Researcher: The binder covers a patch of helices and adjoining loops on PhoP, the alkaline phosphatase synthesis transcriptional regulatory protein of Microcella alkaliphila.

The target is: MREGFDSAATITMSAVEPPTPVRLDLSRHAVVRGHTVIPLSVREVEALALLAAEPGRVVRRSELTTAIWGDDPPSGARALDMVIRRIREKLGPGGDAIRSVRGAGFVLVSHPSLEVTARPA

The starting antibody Fv is: VH: EVQLVESGGGLVQPGGSLRLSCAASGFDIDDKNMSWVRQAPGKGLEWVATIERYGGSTYYLDSVKGRFTISRDSSKNTLYLQMNSLRAEDTAVYYCAPISRLSFDYWGQGTLVTVSS VL: DIQMTQSPSSLSASVGDRVTITCKASQNVLLGLAWYQQKPGKAPKTLIYLRRQLQTGVPSRFSGSGSGTDFTLTISSLQPEDFATYFCLQSFIYPYTFGQGTKVEIK

Predicted starting complex, target first:
């Protein structure tokens, strides 16, 4: 397979070039996917700020809804699910970093497709 | 119930060193972002350093970077602040405080560090 | 760095007064806004976290409002135990920064 090594090296080099992670920029209220800047709504960025504050901590549904809508009329669990869905769509492959924990809430975990940049070095 | 007990403060000459300790009970110190916050006599509050949960990243106030080191010992449930090359402007009461939900939930009573000739 | 500016630096008030303290951030701090009370010789005590959520055990006369860069702490009817210094905190971006404080004194 030595000749396949040249072909495998070409295929391997093409196949192993990883996609650039999507960048969540909380200070800009945006998701950056390559050269594209995708704005986040107020509710989307607030949810993400709470999830990103303590990565790996399960944030309960009630924590999220109270933080986002505490002064507004009740929106219910469906409204939160819609916010999370929109976040995941905007993050694309990085959306897999937001995990649902059945019966509890959501958690942000480390993911190779997501970089979070709200914490300056 | 949560308790935080700071110790290790005292009088030290400029250029000296101190190590502050914060013994925690009522929670697992690894499960919280842990911070040091200081207050100079008669002045406001100033964040100094944070170590993130589960052996995470450390962050420092610019004026203490390279001189102060935040760390913890999980087996003793204790947070530390190693302070080297101390300056007069480091004189303050130093508080230990966990962070949860973007705020300092609990505060110790503080330990006084005085840097004076 | 995000600068937090409190107003006023001090105020005098009587028991029963409505007191408002403002905090302005130099950038949007999202949910990362908290309020603390400190009495002389004591550690700070959390009043409000996540902009408007009341910490357990804090009386309901305390409330937080605002969003983005402009925030207010309100004490609806000042009590004798409320004479203290109050601080806002942003904890959105390192370095975390406090307002300079507002001293509330007896008139």
């Amino acid at each position: 397979m030595r000749e396949g090594f040249d072909s495998a090296a070409t295929i391997t080099m093409s196949a192993v070039e990883p996609p650039t992670p999507v960048r969540l920029d909380l200070s800009r209220h945006a998701v950056v996917r390559g050269h594209t800047v995708i704005p986040l709504s107020v509710r989307e960025v607030e949810a993400l700020a709470l999830l990103a504050a303590e990565p790996g901590r399960v944030v309960r549904r009630s924590e999220l809804t109270t933080a986002i809508w505490g002064d507004d009329p009740p929106s219910g669990a469906r409204a939160l699910d819609m916010v999370i869905r929109r976040i995941r769509e905007k993050l694309g492959p990085g959306g897999d970093a937001i995990r649902s924990v059945r019966g509890a809430g959501f958690v942000l975990v480390s993911h190779p497709s997501l970089e979070v940049t709200a914490r300056p070095a | 119930e949560v308790q935080l007990v700071e110790s290790g403060g005292g009088l030290v000459q400029p250029g000296g060193s101190l190590r502050l300790s914060c013994a925690a009970s009522g929670f697992d110190i690894d499960d919280k972002n842990m911070s040091w916050v200081r207050q100079a006599p008669g002045k406001g509050l100033e964040w100094v350093a944070t170590i993130e949960r589960y052996g995470g990243s450390t962050y420092y106030l610019d004026s203490v970077k390279g001189r102060f080191t935040i760390s913890r010992d999980s087996s003793k449930n204790t947070l530390y602040l190693q302070m080297n090359s101390l300056r007069a402007e480091d004189t303050a009461v130093y508080y230990c405080a966990p962070i949860s939900r973007l705020s300092f939930d609990y505060w110790g009573q503080g330990t006084l560090v005085t840097v004076s000739s | 760095d995000i600068q937090m500016t409190q107003s006023p630096s001090s105020l005098s008030a009587s028991v029963g007064d409505r007191v408002t303290i403002t905090c302005k951030a130099s950038q949007n701090v999202l949910l990362g806004l908290a309020w603390y009370q400190q009495k002389p010789g004591k550690a700070p005590k959390t009043l409000i976290y996540l902009r408007r959520q009341l910490q357990t055990g804090v009386p309901s006369r305390f409330s937080g409002s605002g969003s983005g860069t402009d925030f207010t702490l309100t004490i609806s009817s000042l009590q004798p135990e409320d004479f203290a210094t109050y601080f806002c905190l942003q904890s959105f971006i390192y370095p975390y920064t406090f307002g300079q404080g507002t001293k509330v004194e007896i008139k």

Modeller: Every structure and binding outcome here is computed, and none is measured. Numbering runs sequentially along each chain. Binder residues are marked heavy or light, and unmarked ones are the target's.

Researcher: Heavy R53 lies against E54 and R57 and hydrogen-bonds to the P55 backbone, heavy S100 grazes E54, and heavy D28 has no stable contact. Is heavy D28->T/R53->F/S100->L going to bind worse?

Modeller: Yes, far worse in the prediction. The variant has no reliable placement on the target, so contacts cannot explain why. The starting design stays.

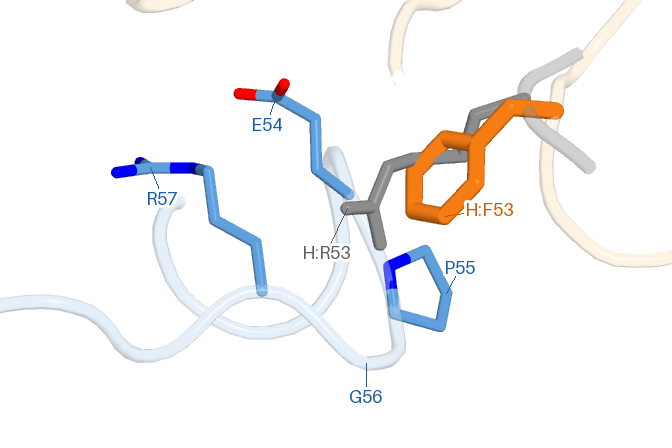
Heavy R53->F is overlaid on the earlier pose near E54, P55 and R57, with the old side chain gray, the new orange and target residues blue. The close-ups each come from a single predicted structure, whose polar contacts are dashed; the discussion ignores those that don't recur across predictions.

Researcher: Beside heavy S100, the backbone of heavy R101 hydrogen-bonds to E54. Might heavy S100->L/R101->L bind more poorly?

Modeller: Yes, much poorer binding is expected, and the pose is uncertain. Losing two polar side chains beside a charged patch may be costly, but neither substitution is isolated.

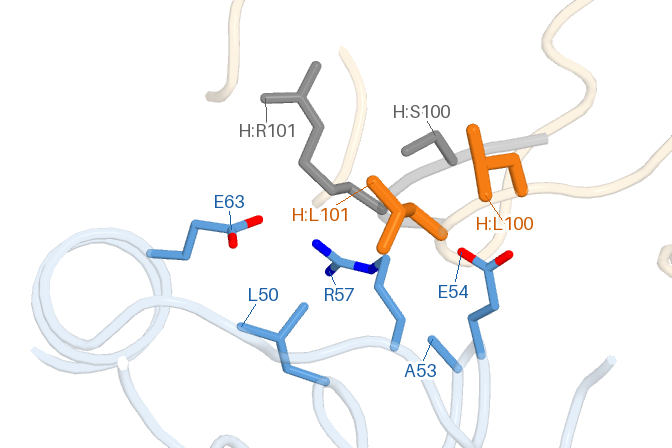
Heavy S100->L/R101->L is shown with E54, R57 and E63.

Researcher: Light L30 touches H29 and V45. Is light L30->F, together with heavy R53->F/S100->L near E54, tolerated without loss of affinity?

Modeller: Yes, and predicted affinity even improves, making this the best design so far. Light F30 reaches H29, V42, V45 and E46. Heavy F53 lies along P55, G56 and R57, heavy L100 meets R57, and heavy Y54 gains P55, G56 and V109, although some light-chain contacts with S27, H29 and T66 disappear.

The rings probably cover these surfaces more fully. Both heavy substitutions also appear in the first variant, so the reversal comes from adding light F30, keeping heavy D28, or both.

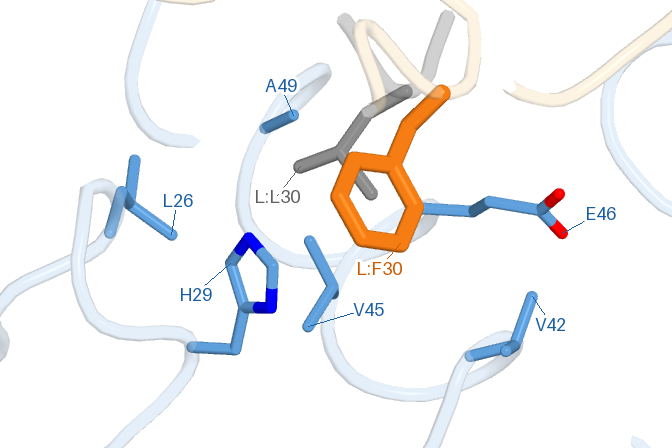
Light L30->F is shown with H29, V42, V45 and E46.

Researcher: Heavy R101 now forms a salt bridge with E63, despite lying near R57. Light R51 forms one with E46, and light Q53 brushes T66 and A67. Does heavy R101->F with light R51->Y/Q53->F bind more tightly than the best design so far?

Modeller: No, modelled binding is much weaker, with no dependable pose. Neutral rings cannot form either salt bridge, which is a plausible cause.

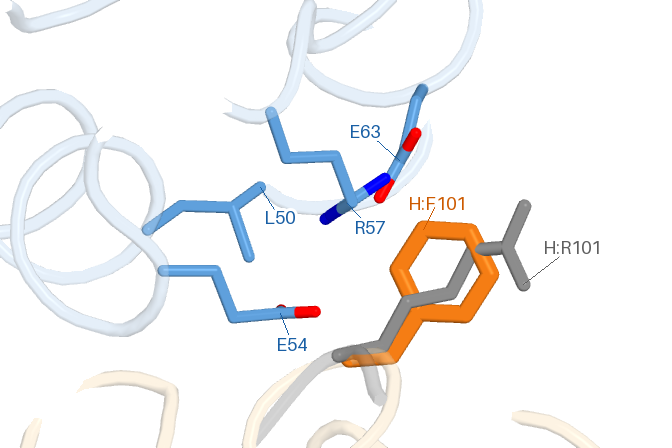
Heavy R101->F is overlaid on the earlier pose near E54, R57 and E63.

Researcher: Heavy Y59 rests on A118, while heavy D30 and heavy D31 make no lasting contact. Will heavy D30->E/D31->S/Y59->F bind worse?

Modeller: Yes, it is predicted to be worse. Heavy F59 only skims A118, and the other two positions still lack stable contacts. Looser packing may contribute, as may indirect effects on the first heavy-chain loop.

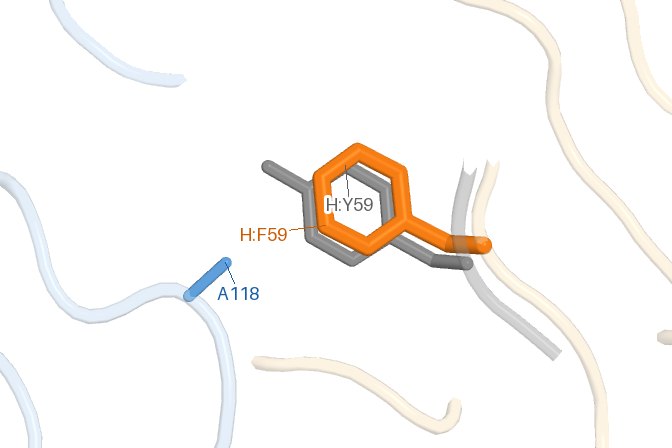
Heavy Y59->F is shown beside A118.

Researcher: Heavy E52 touches P55, while heavy R101 and light R51 pair with E63 and E46. Should we expect poorer binding from heavy E52->W/R101->W with light R51->N?

Modeller: Yes, far poorer binding is expected, and no trustworthy pose emerges. Both positive charges are removed again, and two bulky tryptophans may also be hard to accommodate.

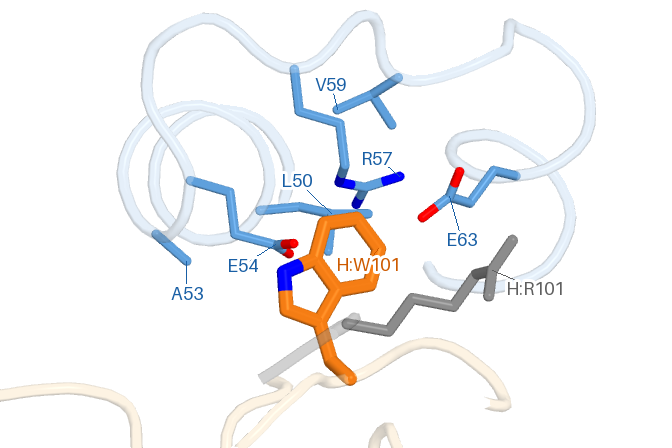
Heavy R101->W is overlaid on the earlier pose near E54, R57 and E63.

Researcher: Light F30 covers H29, V42, V45 and E46, and light F92 covers L26, H29, V45 and A49. Is light F30->I/F92->P tolerated?

Modeller: No, much of the predicted affinity is lost. Light I30 contacts L26, H29, V45, E46 and A49, and light I93 picks up L26, but light P92 hardly reaches L26 and A118. The smaller side chains probably cannot replace two rings on this largely nonpolar patch, and proline may distort the loop.

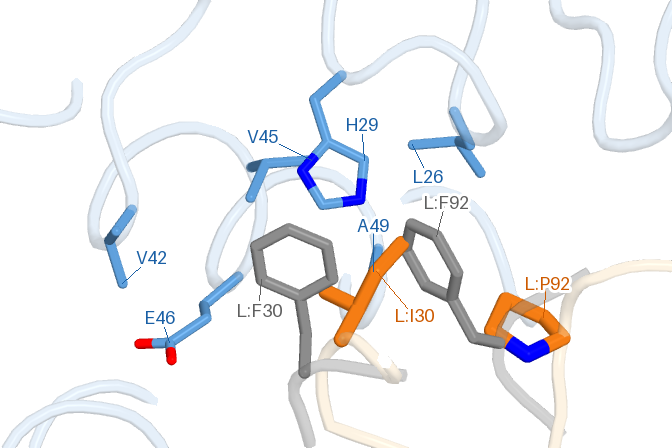
Light F30->I/F92->P is shown with L26, H29, V45 and A49.

Researcher: Heavy N33 hydrogen-bonds to the A53 backbone, light L31 meets E46 and A67, and light F92 sits on that nonpolar patch. Does heavy N33->S with light L31->P/F92->A tighten binding?

Modeller: No, computed binding is far weaker, and the placement is unreliable. Serine may be too short for the hydrogen bond, while proline and alanine offer less surface for packing. Their shares cannot be separated.

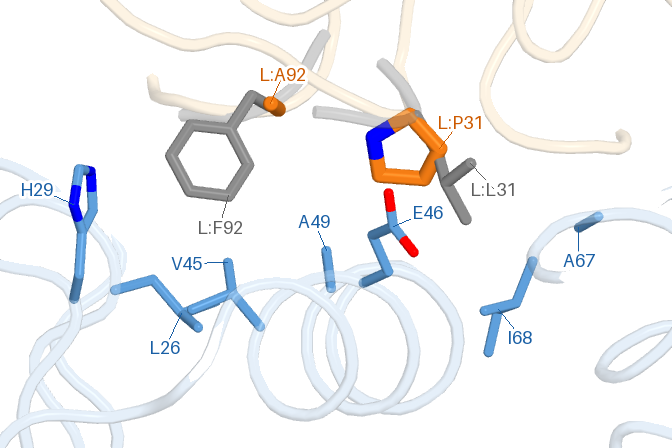
Light L31->P/F92->A is overlaid on the earlier pose near L26, V45, E46 and A67.

Researcher: Heavy I99 just reaches E54, and light R51 pairs with E46. Is heavy I99->L with light R51->K going to bind worse?

Modeller: Yes, the prediction is far worse. Yet light K51 keeps the salt bridge, heavy L99 still grazes E54, and heavy F53 gains contact with E54. The contacts do not explain such a large loss from conservative substitutions.

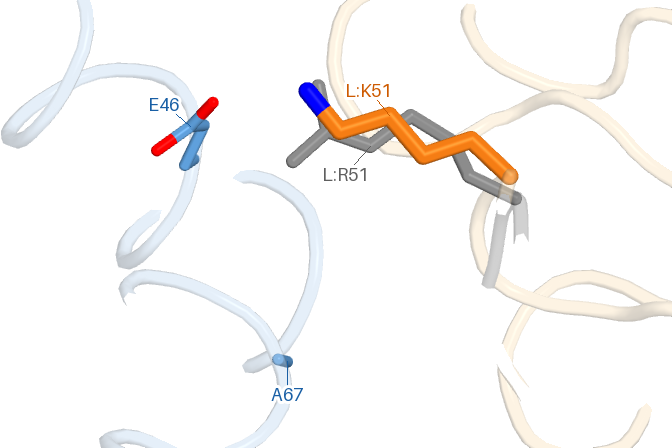
Light R51->K is shown with E46 and A67.

Researcher: Heavy Y54 lies against P55, G56, V109 and S110, hydrogen-bonding to the S110 backbone. Heavy R101 pairs with E63, and light F92 covers the patch around V45. Might heavy Y54->W/R101->V with light F92->L bind more poorly?

Modeller: Yes, it is expected to bind much more poorly, with no settled pose. Removing a bonding hydroxyl, a charge and a ring together may weaken three separate parts of the interface.

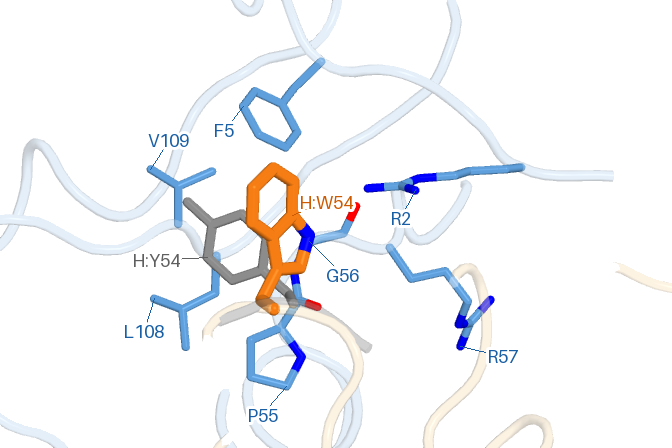
Heavy Y54->W is overlaid on the earlier pose near P55, G56 and V109.

Researcher: Heavy F53 spans P55 to R57, and heavy L102 rests on the target's L50 and A53. Can heavy F53->M/L102->D be made without losing affinity?

Modeller: No, predicted affinity falls sharply. Heavy M53 touches E54 instead, and heavy D102 puts a negative charge near that same glutamate. Heavy L100 loses R57, heavy R101 trades its E54 hydrogen bond and E63 packing for A49 and A53, and light R51 approaches the positive R43. An acid at a nonpolar contact plausibly drives this rearrangement, though methionine may contribute.

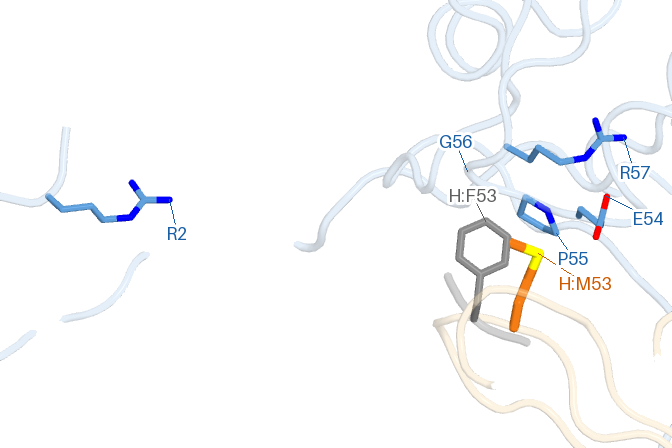
Heavy F53->M is shown with E54, P55, G56 and R57.

Researcher: Heavy L102 covers the target's L50 and A53, while light L31 touches E46 and A67. Does heavy L102->G with light L31->Y bind more tightly?

Modeller: No, binding is predicted to be far weaker, and the pose is too uncertain to read. Glycine could leave a gap, and tyrosine could crowd a site that fits leucine.

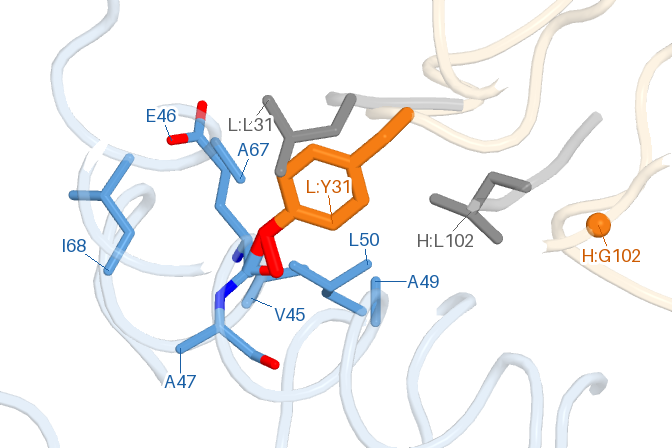
Heavy L102->G and light L31->Y are shown with target residues E46, L50 and A67.

Researcher: Heavy N33 bonds to the A53 backbone, and heavy F53 follows P55, G56 and R57. Will heavy N33->D/F53->R, which restores the starting arginine, bind worse?

Modeller: Yes, far worse as modelled. Heavy D33 scarcely meets A53, heavy R53 lies on E54, and heavy Y54 loses P55, G56 and V109. Aspartate cannot donate a hydrogen bond as asparagine does, and the phenylalanine may help seat the neighbouring tyrosine. Either loss could matter.

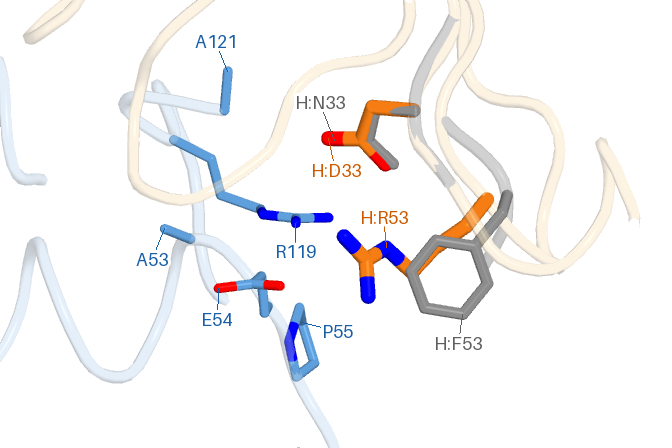
Heavy N33->D/F53->R is shown near A53, E54 and P55, with the old binder overlaid on the new pose.

Researcher: Heavy D30 has no persistent contact, while heavy Y54 both packs against the target's loops and bonds to the S110 backbone. Would you expect poorer binding from heavy D30->G/Y54->F?

Modeller: Yes, poorer binding is predicted. Heavy F54 retains P55, G56, V109 and S110 but lacks the hydrogen bond, suggesting that the hydroxyl helps. However, both variants that replace heavy D30 fare worse, so that position may also matter.

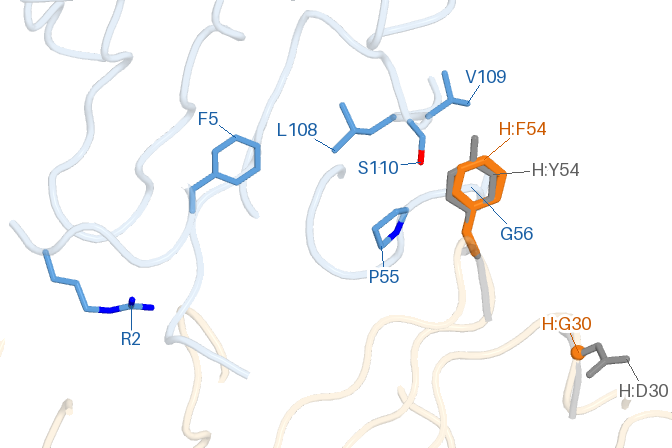
Heavy D30->G/Y54->F is shown with P55, G56, V109 and S110.

Researcher: Light I93 touches S27 and P120. Light Y94 rests on A118, and their backbones share a hydrogen bond. Is light I93->L/Y94->L tolerated without loss of affinity?

Modeller: Yes, and computed affinity improves, so both substitutions are kept. Light L93 contacts L26, S27 and A118, light L94 lies against R119, and heavy I99 now packs against E54. The leucines may fit this edge well enough to outweigh the lost hydrogen bond, though neither can take the credit alone.

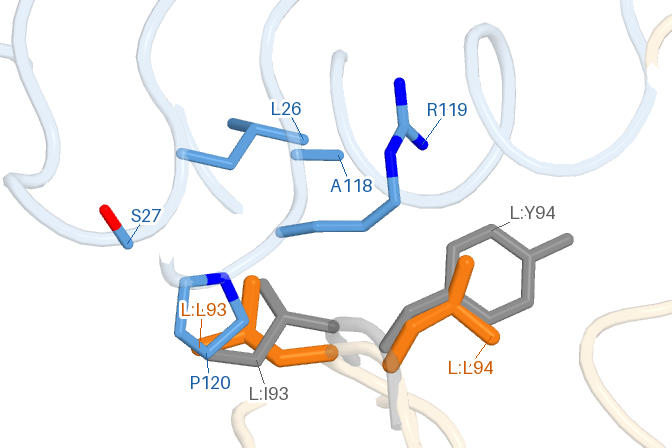
Light I93->L/Y94->L is shown with L26, S27, A118, R119 and P120.

Researcher: Which design is best overall?

Modeller: The one carrying heavy R53->F/S100->L and light L30->F/I93->L/Y94->L. It is predicted to bind far better than the start, and its interface is modelled with confidence.

Its sequence is: VH: EVQLVESGGGLVQPGGSLRLSCAASGFDIDDKNMSWVRQAPGKGLEWVATIEFYGGSTYYLDSVKGRFTISRDSSKNTLYLQMNSLRAEDTAVYYCAPILRLSFDYWGQGTLVTVSS VL: DIQMTQSPSSLSASVGDRVTITCKASQNVFLGLAWYQQKPGKAPKTLIYLRRQLQTGVPSRFSGSGSGTDFTLTISSLQPEDFATYFCLQSFLLPYTFGQGTKVEIK

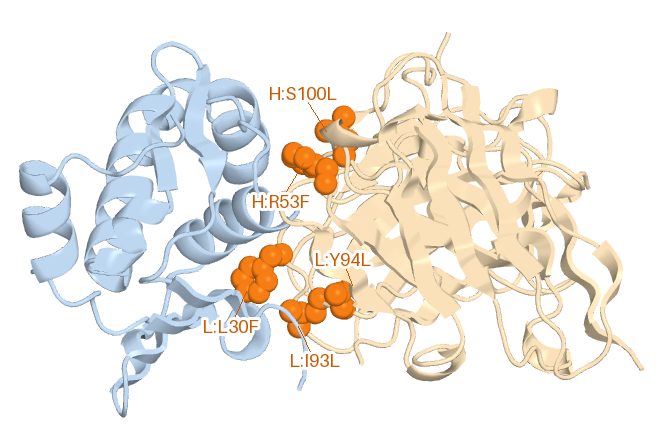
The final complex is shown with the target pale blue, the binder pale orange and side chains that differ from the start as orange spheres.

Researcher: What does this target want from a binder?

Modeller: The predictions favor broad hydrophobic coverage with a few polar anchors. Light F30 and light F92 lay rings over the patch around H29 and V45, while heavy F53 and heavy Y54 cover the loop around P55. Leucine suits heavy 100 against R57, heavy 102 against the target's L50 and A53, light 31 against E46 and A67, and light 93 and 94 at the edge by L26 and R119.

The favored anchors are heavy R101 facing E63, light R51 facing E46, and heavy N33 and heavy Y54 bonding to the backbones of A53 and S110.

The predictions argue against replacing those arginines, shrinking the rings, putting proline at light 31 or 92, or placing an acid or glycine at heavy 102. Every variant combines substitutions, so each preference for a single position remains an inference.